Substitutions in a minibinder against FliW

The target was the flagellar assembly factor FliW from Spirochaetaceae: MTDVTIESKPYGTVTVQEKQLIHFPAGLFGFERFRRYALLDAVHKPFLWLQSLEDRELAFILVNPYLVESRYELDIDPEDLAEIGKPDFDDLLVFAIVTIAREGDDRRATCNLQGPLIVNRRDRLGRQAISLDSRWGLQHSLLGKG

The starting design was an 81-residue minibinder: RIKLMVLKAKKKEEAREKLAEVLMYIIENFLGEKKLPFKLSVADAKEAEDGKTYEARILLEPIKDSKQYRKLVEKVREVFR

The two are predicted to dock like this:
């Protein structure tokens, strides 16, 4: 068991287990040069943080899309699964990146159902895929979540 | 094209019953096939990350897009509702 100390945006210096470290060989859309991340628990379920190991100020909030949209279906090119090592079903994780924006006095939370993250937790590989299902947009509202 | 469909249920047994309903549909409608026109992976019900529900998962990959496959997808949606 190997622990690693990292710098995180939400928590400062933290210690994580090696299994929490995820490599994204192609990076994330718009952030392709950042390829090494750590998955961190967020204060509130069901959210997590994806913290860059290469820039302490770069971190993403993630949510399980099946918890925020009951009709969600992951519909992707099989090559996207191949790029993360064709994980066994129990090792496949799916996330959507959450965006929080301020508009006047209100805060608006959305998530990107069109560009889900898929992670093979055994091999610790991740990839951002493009959904082939036209129902899912880039700014799916989380306002209905209590 | 790969489709991952997820069932959420309040009880583990409910999730298993719905999975069984899908599997029975596949048996009844594809049993006579020499080869299934799709690949199927099924994961048994496990506690969801919310700590309150159970999730069962079906992964489908069509060998070819067909009316039979589309009907299967619609059946899964109906059962998983």
């Amino acid at each position: 068991m190997t622990d690693v100390t990292i710098e995180s945006k939400p928590y400062g210096t933290v210690t994580v287990q090696e299994k929490q470290l995820i490599h994204f060989p192609a990076g994330l859309f718009g952030f392709e040069r950042f390829r090494r991340y750590a998955l961190l628990d967020a204060v509130h379920k069901p959210f997590l943080w994806l913290q860059s190991l290469e820039d302490r100020e770069l971190a993403f909030i993630l949510v399980n899309p099946y918890l925020v949209e009951s009709r969600y279906e992951l519909d992707i090119d099989p090559e996207d699964l191949a790029e993360i090592g064709k994980p066994d079903f129990d090792d496949l994780l799916v996330f959507a990146i959450v965006t929080i924006a301020r508009e006047g006095d209100d805060r608006r939370a959305t998530c990107n159902l069109q560009g889900p993250l898929i992670v093979n937790r055994r091999d610790r590989l991740g990839r951002q895929a493009i959904s082939l299902d036209s129902r899912w947009g880039l700014q799916h509202s989380l306002l209905g979540k209590g | 094209r790969i489709k991952l469909m997820v069932l959420k249920a309040k009880k583990k047994e409910e999730a298993r019953e719905k999975l069984a309903e899908v599997l029975m549909y596949i048996i009844e409608n594809f049993l006579g096939e020499k080869k299934l026109p799709f690949k199927l992976s099924v994961a048994d019900a496990k506690e969801a990350e919310d700590g309150k529900t159970y999730e069962a998962r079906i992964l489908l990959e069509p060998i070819k897009d067909s009316k039979q496959y589309r009907k299967l997808v619609e059946k899964v949606r109906e059962v998983f509702r």

Every structure and binding effect described here was computed, not measured.

The first round tried F80N, and what happened to predicted binding was that it rose sharply. The starting design could not be placed reliably on FliW, so there were no old contacts to compare. The binder's new Asn80, in its second helix, only grazed target Ser70. A small polar side chain may have suited this spot better than an aromatic ring, though so light a contact hardly explained the gain. This variant became the running best.

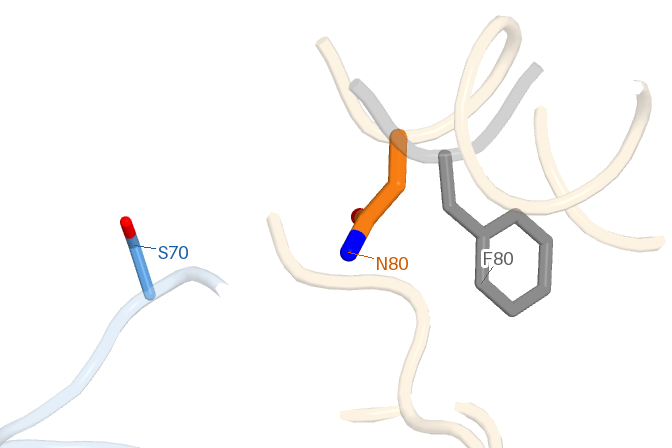
F80N beside target Ser70, with the old side chain gray, the new one orange and the target in blue. These views use one predicted model apiece and draw its polar contacts as dashes; the discussion ignores those that don't recur across predictions.

Together, K3I and K71E pushed predicted binding far downward. In the binder's first strand, Lys3 had formed salt bridges with target Glu73 and Asp75, despite the like charge of target Arg135 nearby. Binder Lys71 had made no lasting contact. The variant had no reliable placement and was dropped. Isoleucine cannot pair with carboxylates, a plausible cause, although the two substitutions were not separated.

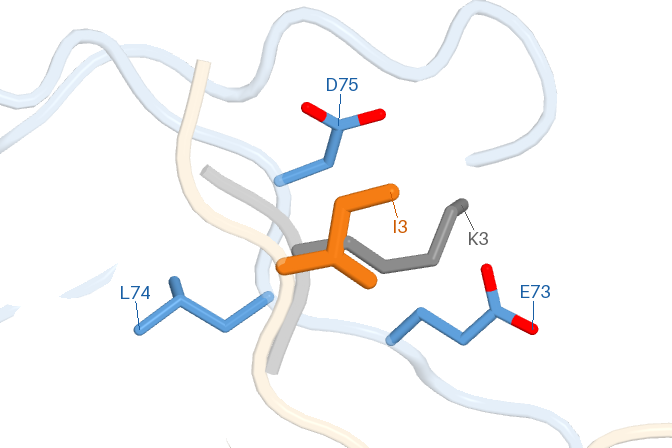
K3I with target Glu73, Leu74 and Asp75.

Given K8F, A43L and L59F, the binder was predicted to bind less readily. Its Lys8 had hydrogen-bonded to the backbone of target Tyr66, whereas Phe8 lay against Tyr66 and Leu67. Binder position 43 moved from target Phe89 to Asp90, and position 59 kept Phe89 while adding Leu92. Among other shifts, binder Leu4 lost target Phe89. The larger side chains may have crowded that ring, and none was kept.

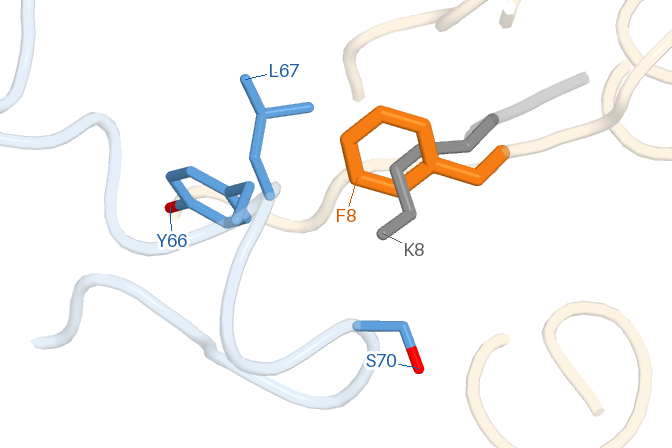
K8F with target Tyr66, Leu67 and Ser70.

With E33K and L59M, predicted binding went up. Binder position 33, in a loop, had no steady partner before or after. In the third strand, binder Met59 rested on target Phe89 as leucine had, and binder Thr53 gained a contact with target Leu67. Flexible methionine may have fitted the ring better than leucine or phenylalanine, but the charge reversal could also have contributed. Both substitutions entered the running best.

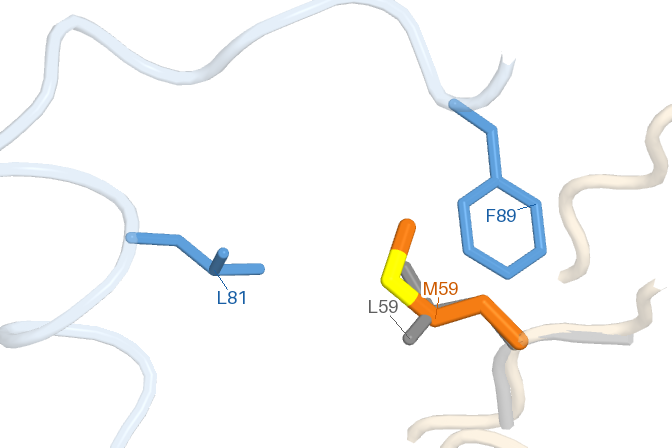
L59M with target Leu81 and Phe89.

The combination of V6L, G51Y and I58W drove predicted binding steeply downward. Binder Val6 had sat against target Tyr66, while binder Gly51 and Ile58 had only brushed target Lys45 and Phe89, respectively. Each substitution added bulk, which could have disturbed the interface or the binder's fold. With no dependable model of the complex, the cause remained open, and the running best stood.

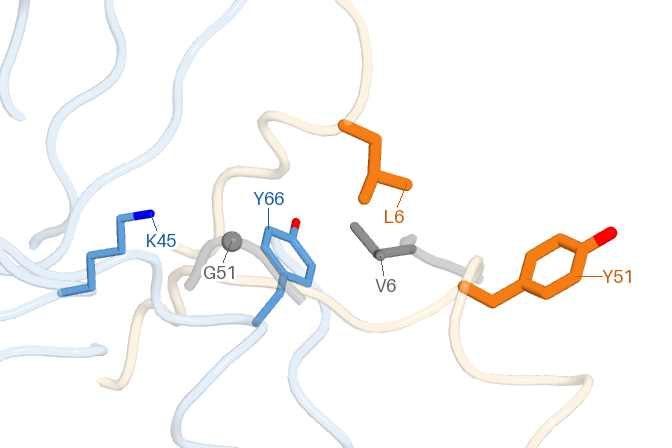
G51Y and V6L with target Lys45 and Tyr66, the variant superimposed on the earlier design's pose.

Carrying K8M, M24R and S41Y, the binder was expected to bind more readily. Its Met8 traded lysine's backbone hydrogen bond for nonpolar contact with target Tyr66 and Leu67. In the second strand, binder Tyr41 lay against target Phe89, which serine had scarcely reached, while binder position 24 stayed out of the interface. Elsewhere, binder Ile2 met target Leu81 and binder Lys46 paired with target Asp90. Fuller cover of the hydrophobic surface was a likely reason, and all three substitutions were kept.

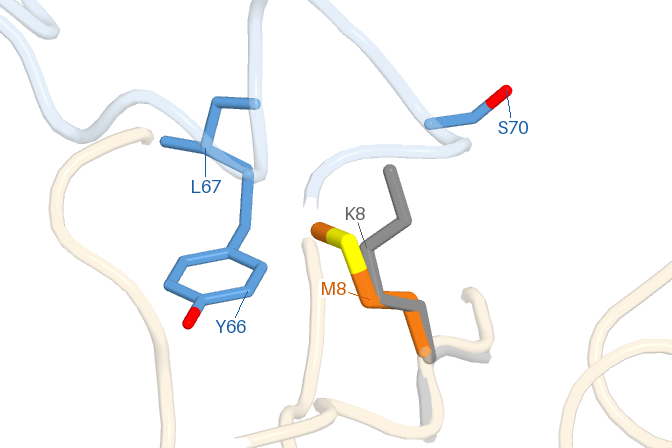
K8M with target Tyr66, Leu67 and Ser70.

What happened with D50P was that predicted binding fell. The binder's loop residue Asp50 had leaned on target Leu67, and proline did not. Binder Ala48 also lost Leu67, binder Glu49 lost its hydrogen bond to target Asn64, and binder Met8 left target Tyr66. Proline restricts the backbone and lacks an amide hydrogen, so it probably reshaped the loop and displaced its neighbours. Asp50 was retained.

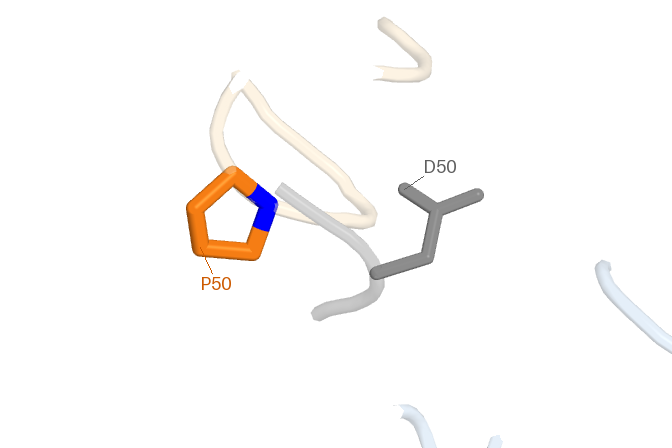
D50P, with the old binder superimposed on the new pose and no target residue near enough to draw.

Basically, L4M and L31G moved predicted binding nowhere. Like leucine, binder Met4 touched target Leu74 and used its backbone to hydrogen-bond with target Tyr66 and the backbone of Leu74. It added side-chain contact with Tyr66, while binder position 31 remained uninvolved. Main-chain bonds can survive an exchange of similar side chains, which may explain the tolerance. The running best was unchanged.

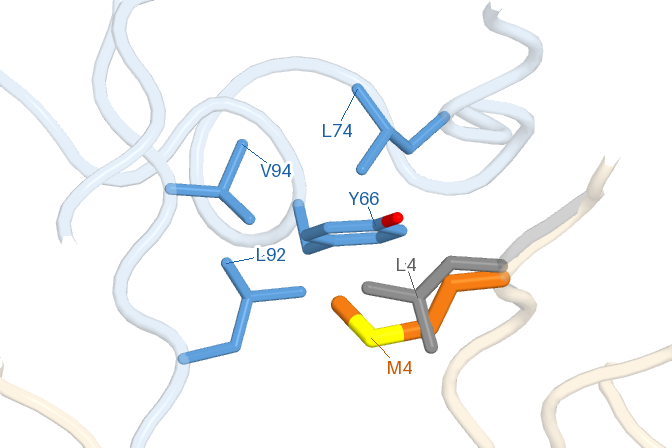
L4M with target Tyr66, Leu74, Leu92 and Val94.

When L4M came with P62A and V76I, the binder was predicted to bind less readily. Its Met4 again preserved the backbone bonds, this time touching target Tyr66, Leu74 and Phe89. Binder positions 62 and 76 had no steady target contact in either form, so the contacts did not explain the decline. An effect within the binder's fold was possible. The set was discarded.

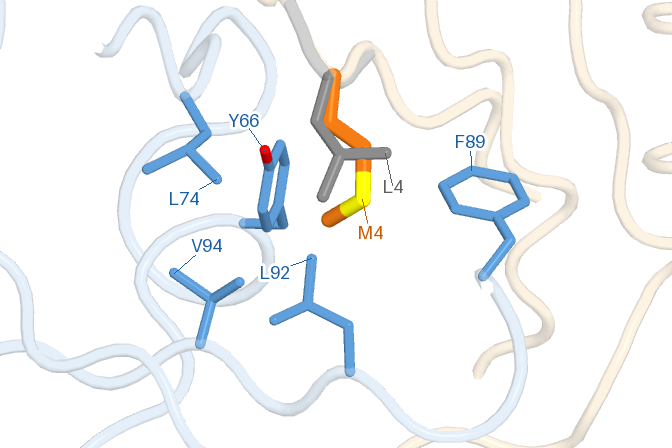
L4M with target Tyr66, Leu74, Phe89, Leu92 and Val94.

With A43W and R57L, predicted binding went down a long way. In the binder's third strand, Arg57 had donated hydrogen bonds to the backbone of target Phe89 and Leu92. Leucine's side chain could only rest against Phe89. Binder Trp43 touched that ring as alanine had, and the salt bridge from binder Lys46 to target Asp90 disappeared. Either lost polar bonds or added bulk could have been responsible, and neither substitution was kept.

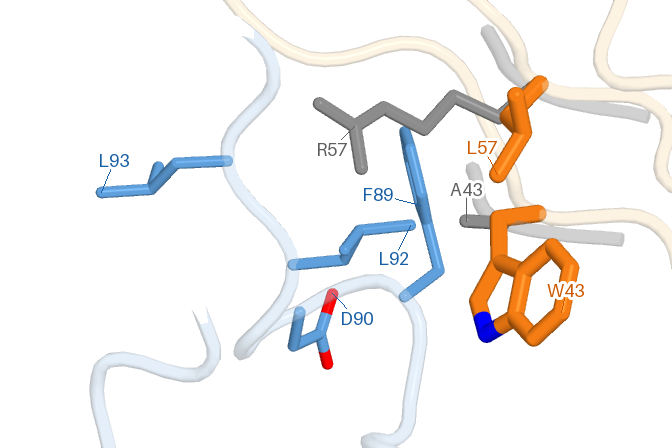
A43W and R57L with target Phe89, Asp90, Leu92 and Leu93.

A43V and A48F pushed predicted binding sharply downward. The binder's Ala43 and Ala48 had fitted against target Phe89 and Leu67, respectively. The variant sat differently on FliW, with neither new side chain in steady contact. The alanines may have allowed a close approach that larger groups obstructed, and both stayed in the running best.

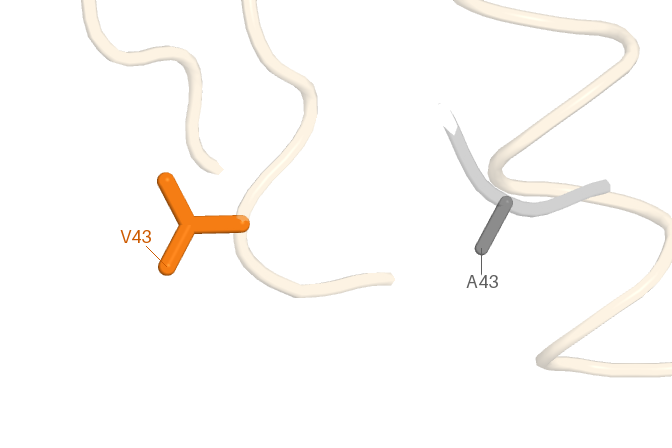
A43V, with the old binder overlaid on the new pose and no target residue within drawing range.

Bearing Y25F, A43L and T53K, the binder was expected to bind far less readily. Its Tyr25 had made no steady target contact, but its Ala43 and Thr53 had touched target Phe89 and Leu67. No trustworthy complex emerged, and the variant was set aside. The result again suggested limited room at binder position 43, although every enlargement there had come with other substitutions.

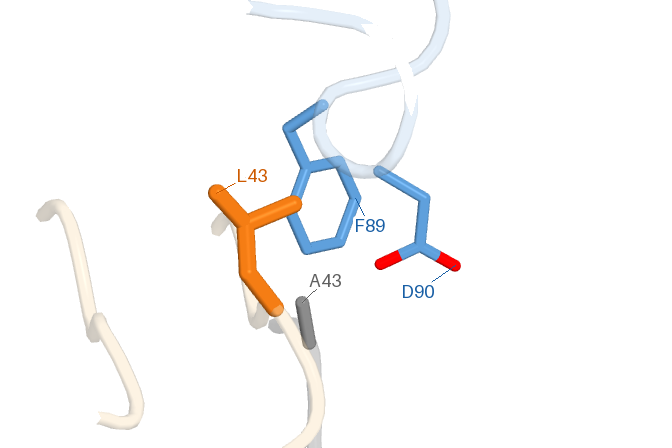
A43L with target Phe89 and Asp90, the variant overlaid on the earlier design's pose.

What happened with A43S and E55A was that predicted binding rose. Binder Ser43, still small, stayed against target Phe89. Binder Ala55 gave up glutamate's hydrogen bond to target Asn64, binder Glu49 gained contact with target Pro46, and binder Lys46 lost its salt bridge to target Asp90. Those polar links were apparently dispensable, perhaps because water competes well for exposed groups. Neither substitution could be credited alone, and both joined the running best.

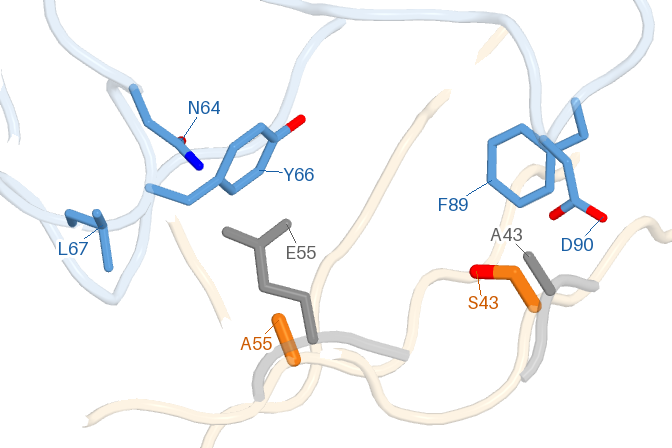
A43S and E55A with target Asn64, Tyr66, Leu67, Phe89 and Asp90.

R1E and E61V sent predicted binding far downward. Binder Arg1 had formed a salt bridge with target Asp75 and a hydrogen bond to the backbone of target Leu132, whereas binder Glu61 had merely skimmed target Pro78. The variant could not be positioned with confidence and was rejected. A glutamate facing Asp75 would turn attraction into repulsion, making R1E the likelier cause.

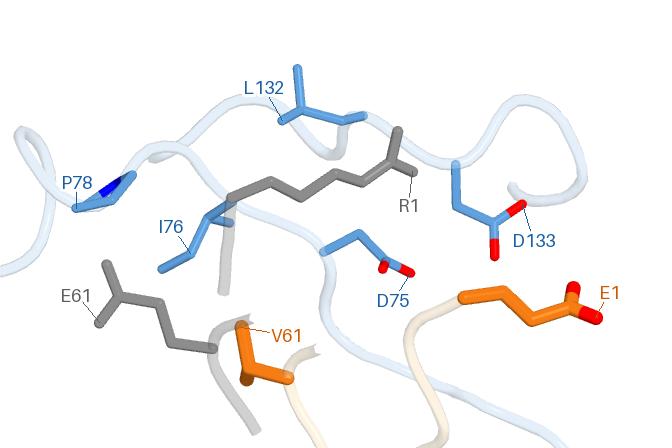
R1E and E61V with target Asp75, Pro78 and Leu132, the variant superimposed on the earlier design's pose.

With S43A and I58V in place, the binder was predicted to bind less readily. Its restored Ala43 met target Phe89 as serine had, and its Val58 brushed that residue as lightly as isoleucine. The contacts offered no explanation, and the loss of a hydroxyl could not be separated from the trimming of position 58. The running best stood.

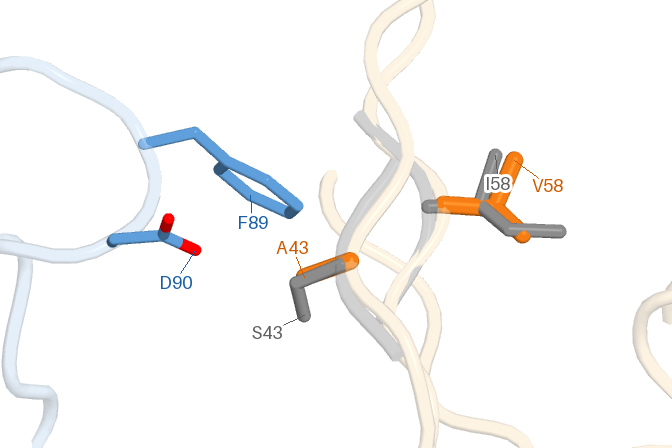
S43A and I58V with target Phe89 and Asp90.

In the round pairing L4M with Q68E, predicted binding dropped steeply. The binder shifted, and its position 4 lost both hydrogen bonds and packing. Binder Arg1 parted from target Asp75 and Leu132, and binder Ile2 from target Leu81. Binder position 68 had no steady partner either way. Since methionine had been tolerated earlier, the added negative charge or the combination may have been responsible. Neither substitution was carried forward.

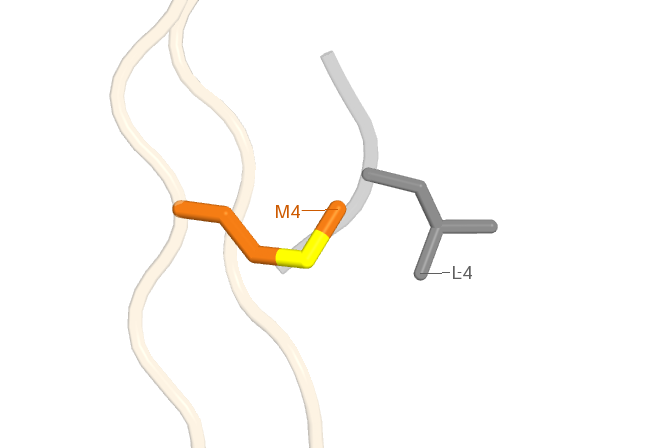
L4M, with the old binder superimposed on the new pose and no target residue close enough to show.

Y41F and E61D pushed predicted binding downward. Binder Phe41 still lay on target Phe89 but lacked tyrosine's hydroxyl, and the shorter binder Asp61 lost glutamate's faint touch on target Pro78. These small differences did not clearly account for the result, and the running best kept Tyr41 and Glu61.

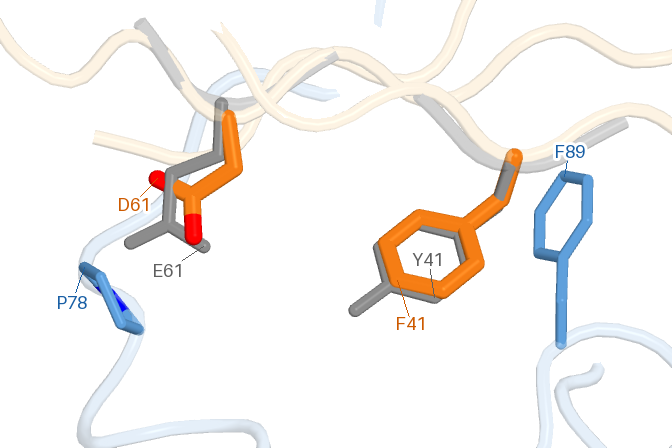
Y41F and E61D with target Pro78 and Phe89.

Given E49V and R57F, the binder was expected to bind much less readily. Its Val49 retained target Pro46 but lost the packing and hydrogen bond to target Asn64. Its Phe57 met target Tyr66 in place of arginine's bonds to the backbone of target Phe89 and Leu92. A restored salt bridge from binder Lys46 to target Asp90 did not compensate. The missing hydrogen bonds were a plausible cause, and the pair was dropped.

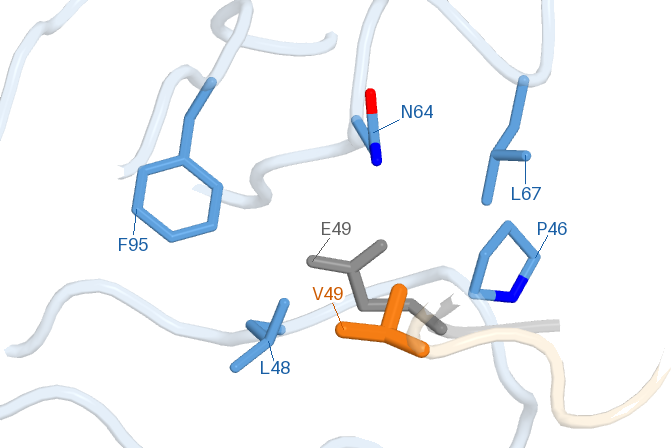
E49V with target Pro46, Leu48, Asn64, Leu67 and Phe95.

The best design overall carried K8M, M24R, E33K, S41Y, A43S, E55A, L59M and F80N. Its interface was modelled with confidence, and its predicted binding was far better than that of the starting design.

Its sequence was: RIKLMVLMAKKKEEAREKLAEVLRYIIENFLGKKKLPFKLYVSDAKEAEDGKTYAARIMLEPIKDSKQYRKLVEKVREVNR

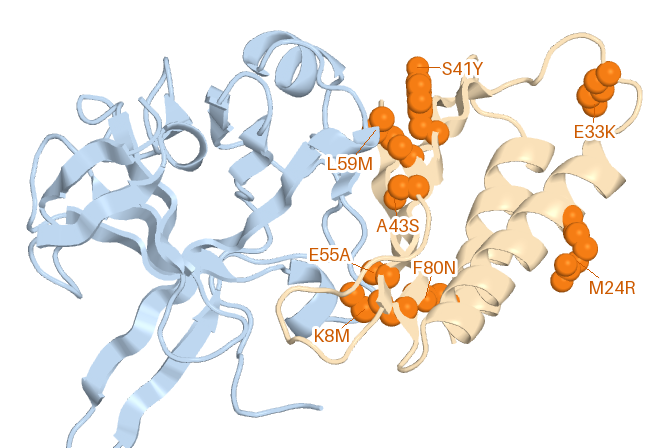
The final complex, with FliW pale blue, the binder pale orange and the side chains that differ from the start as orange spheres.

The predictions favored a binder whose first strand paired with the target backbone, through binder Ile2 and Leu4 against target Ile76 and Leu74. They favored positive side chains at binder positions 1 and 3, facing the acidic patch of target Glu73 and Asp75. Nonpolar binder Val6 and Met8 covered the patch formed by target Tyr66 and Leu67, helped by a binder loop in which Ala48, Asp50 and Thr53 met Leu67 and Glu49 hydrogen-bonded to target Asn64. Around target Phe89, the preferred binder had tyrosine at 41, a small serine at 43, flexible methionine at 59 and arginine at 57 to bond with the target backbone. At binder position 80, asparagine was strongly preferred to phenylalanine.

The predictions disfavored proline at binder position 50, as well as variants that removed the positive charge at 1 or 3, put large or branched side chains at 43 or 48, or made 57 hydrophobic. Only F80N and D50P were tested alone, so the other preferences remained inferences from substitutions made together.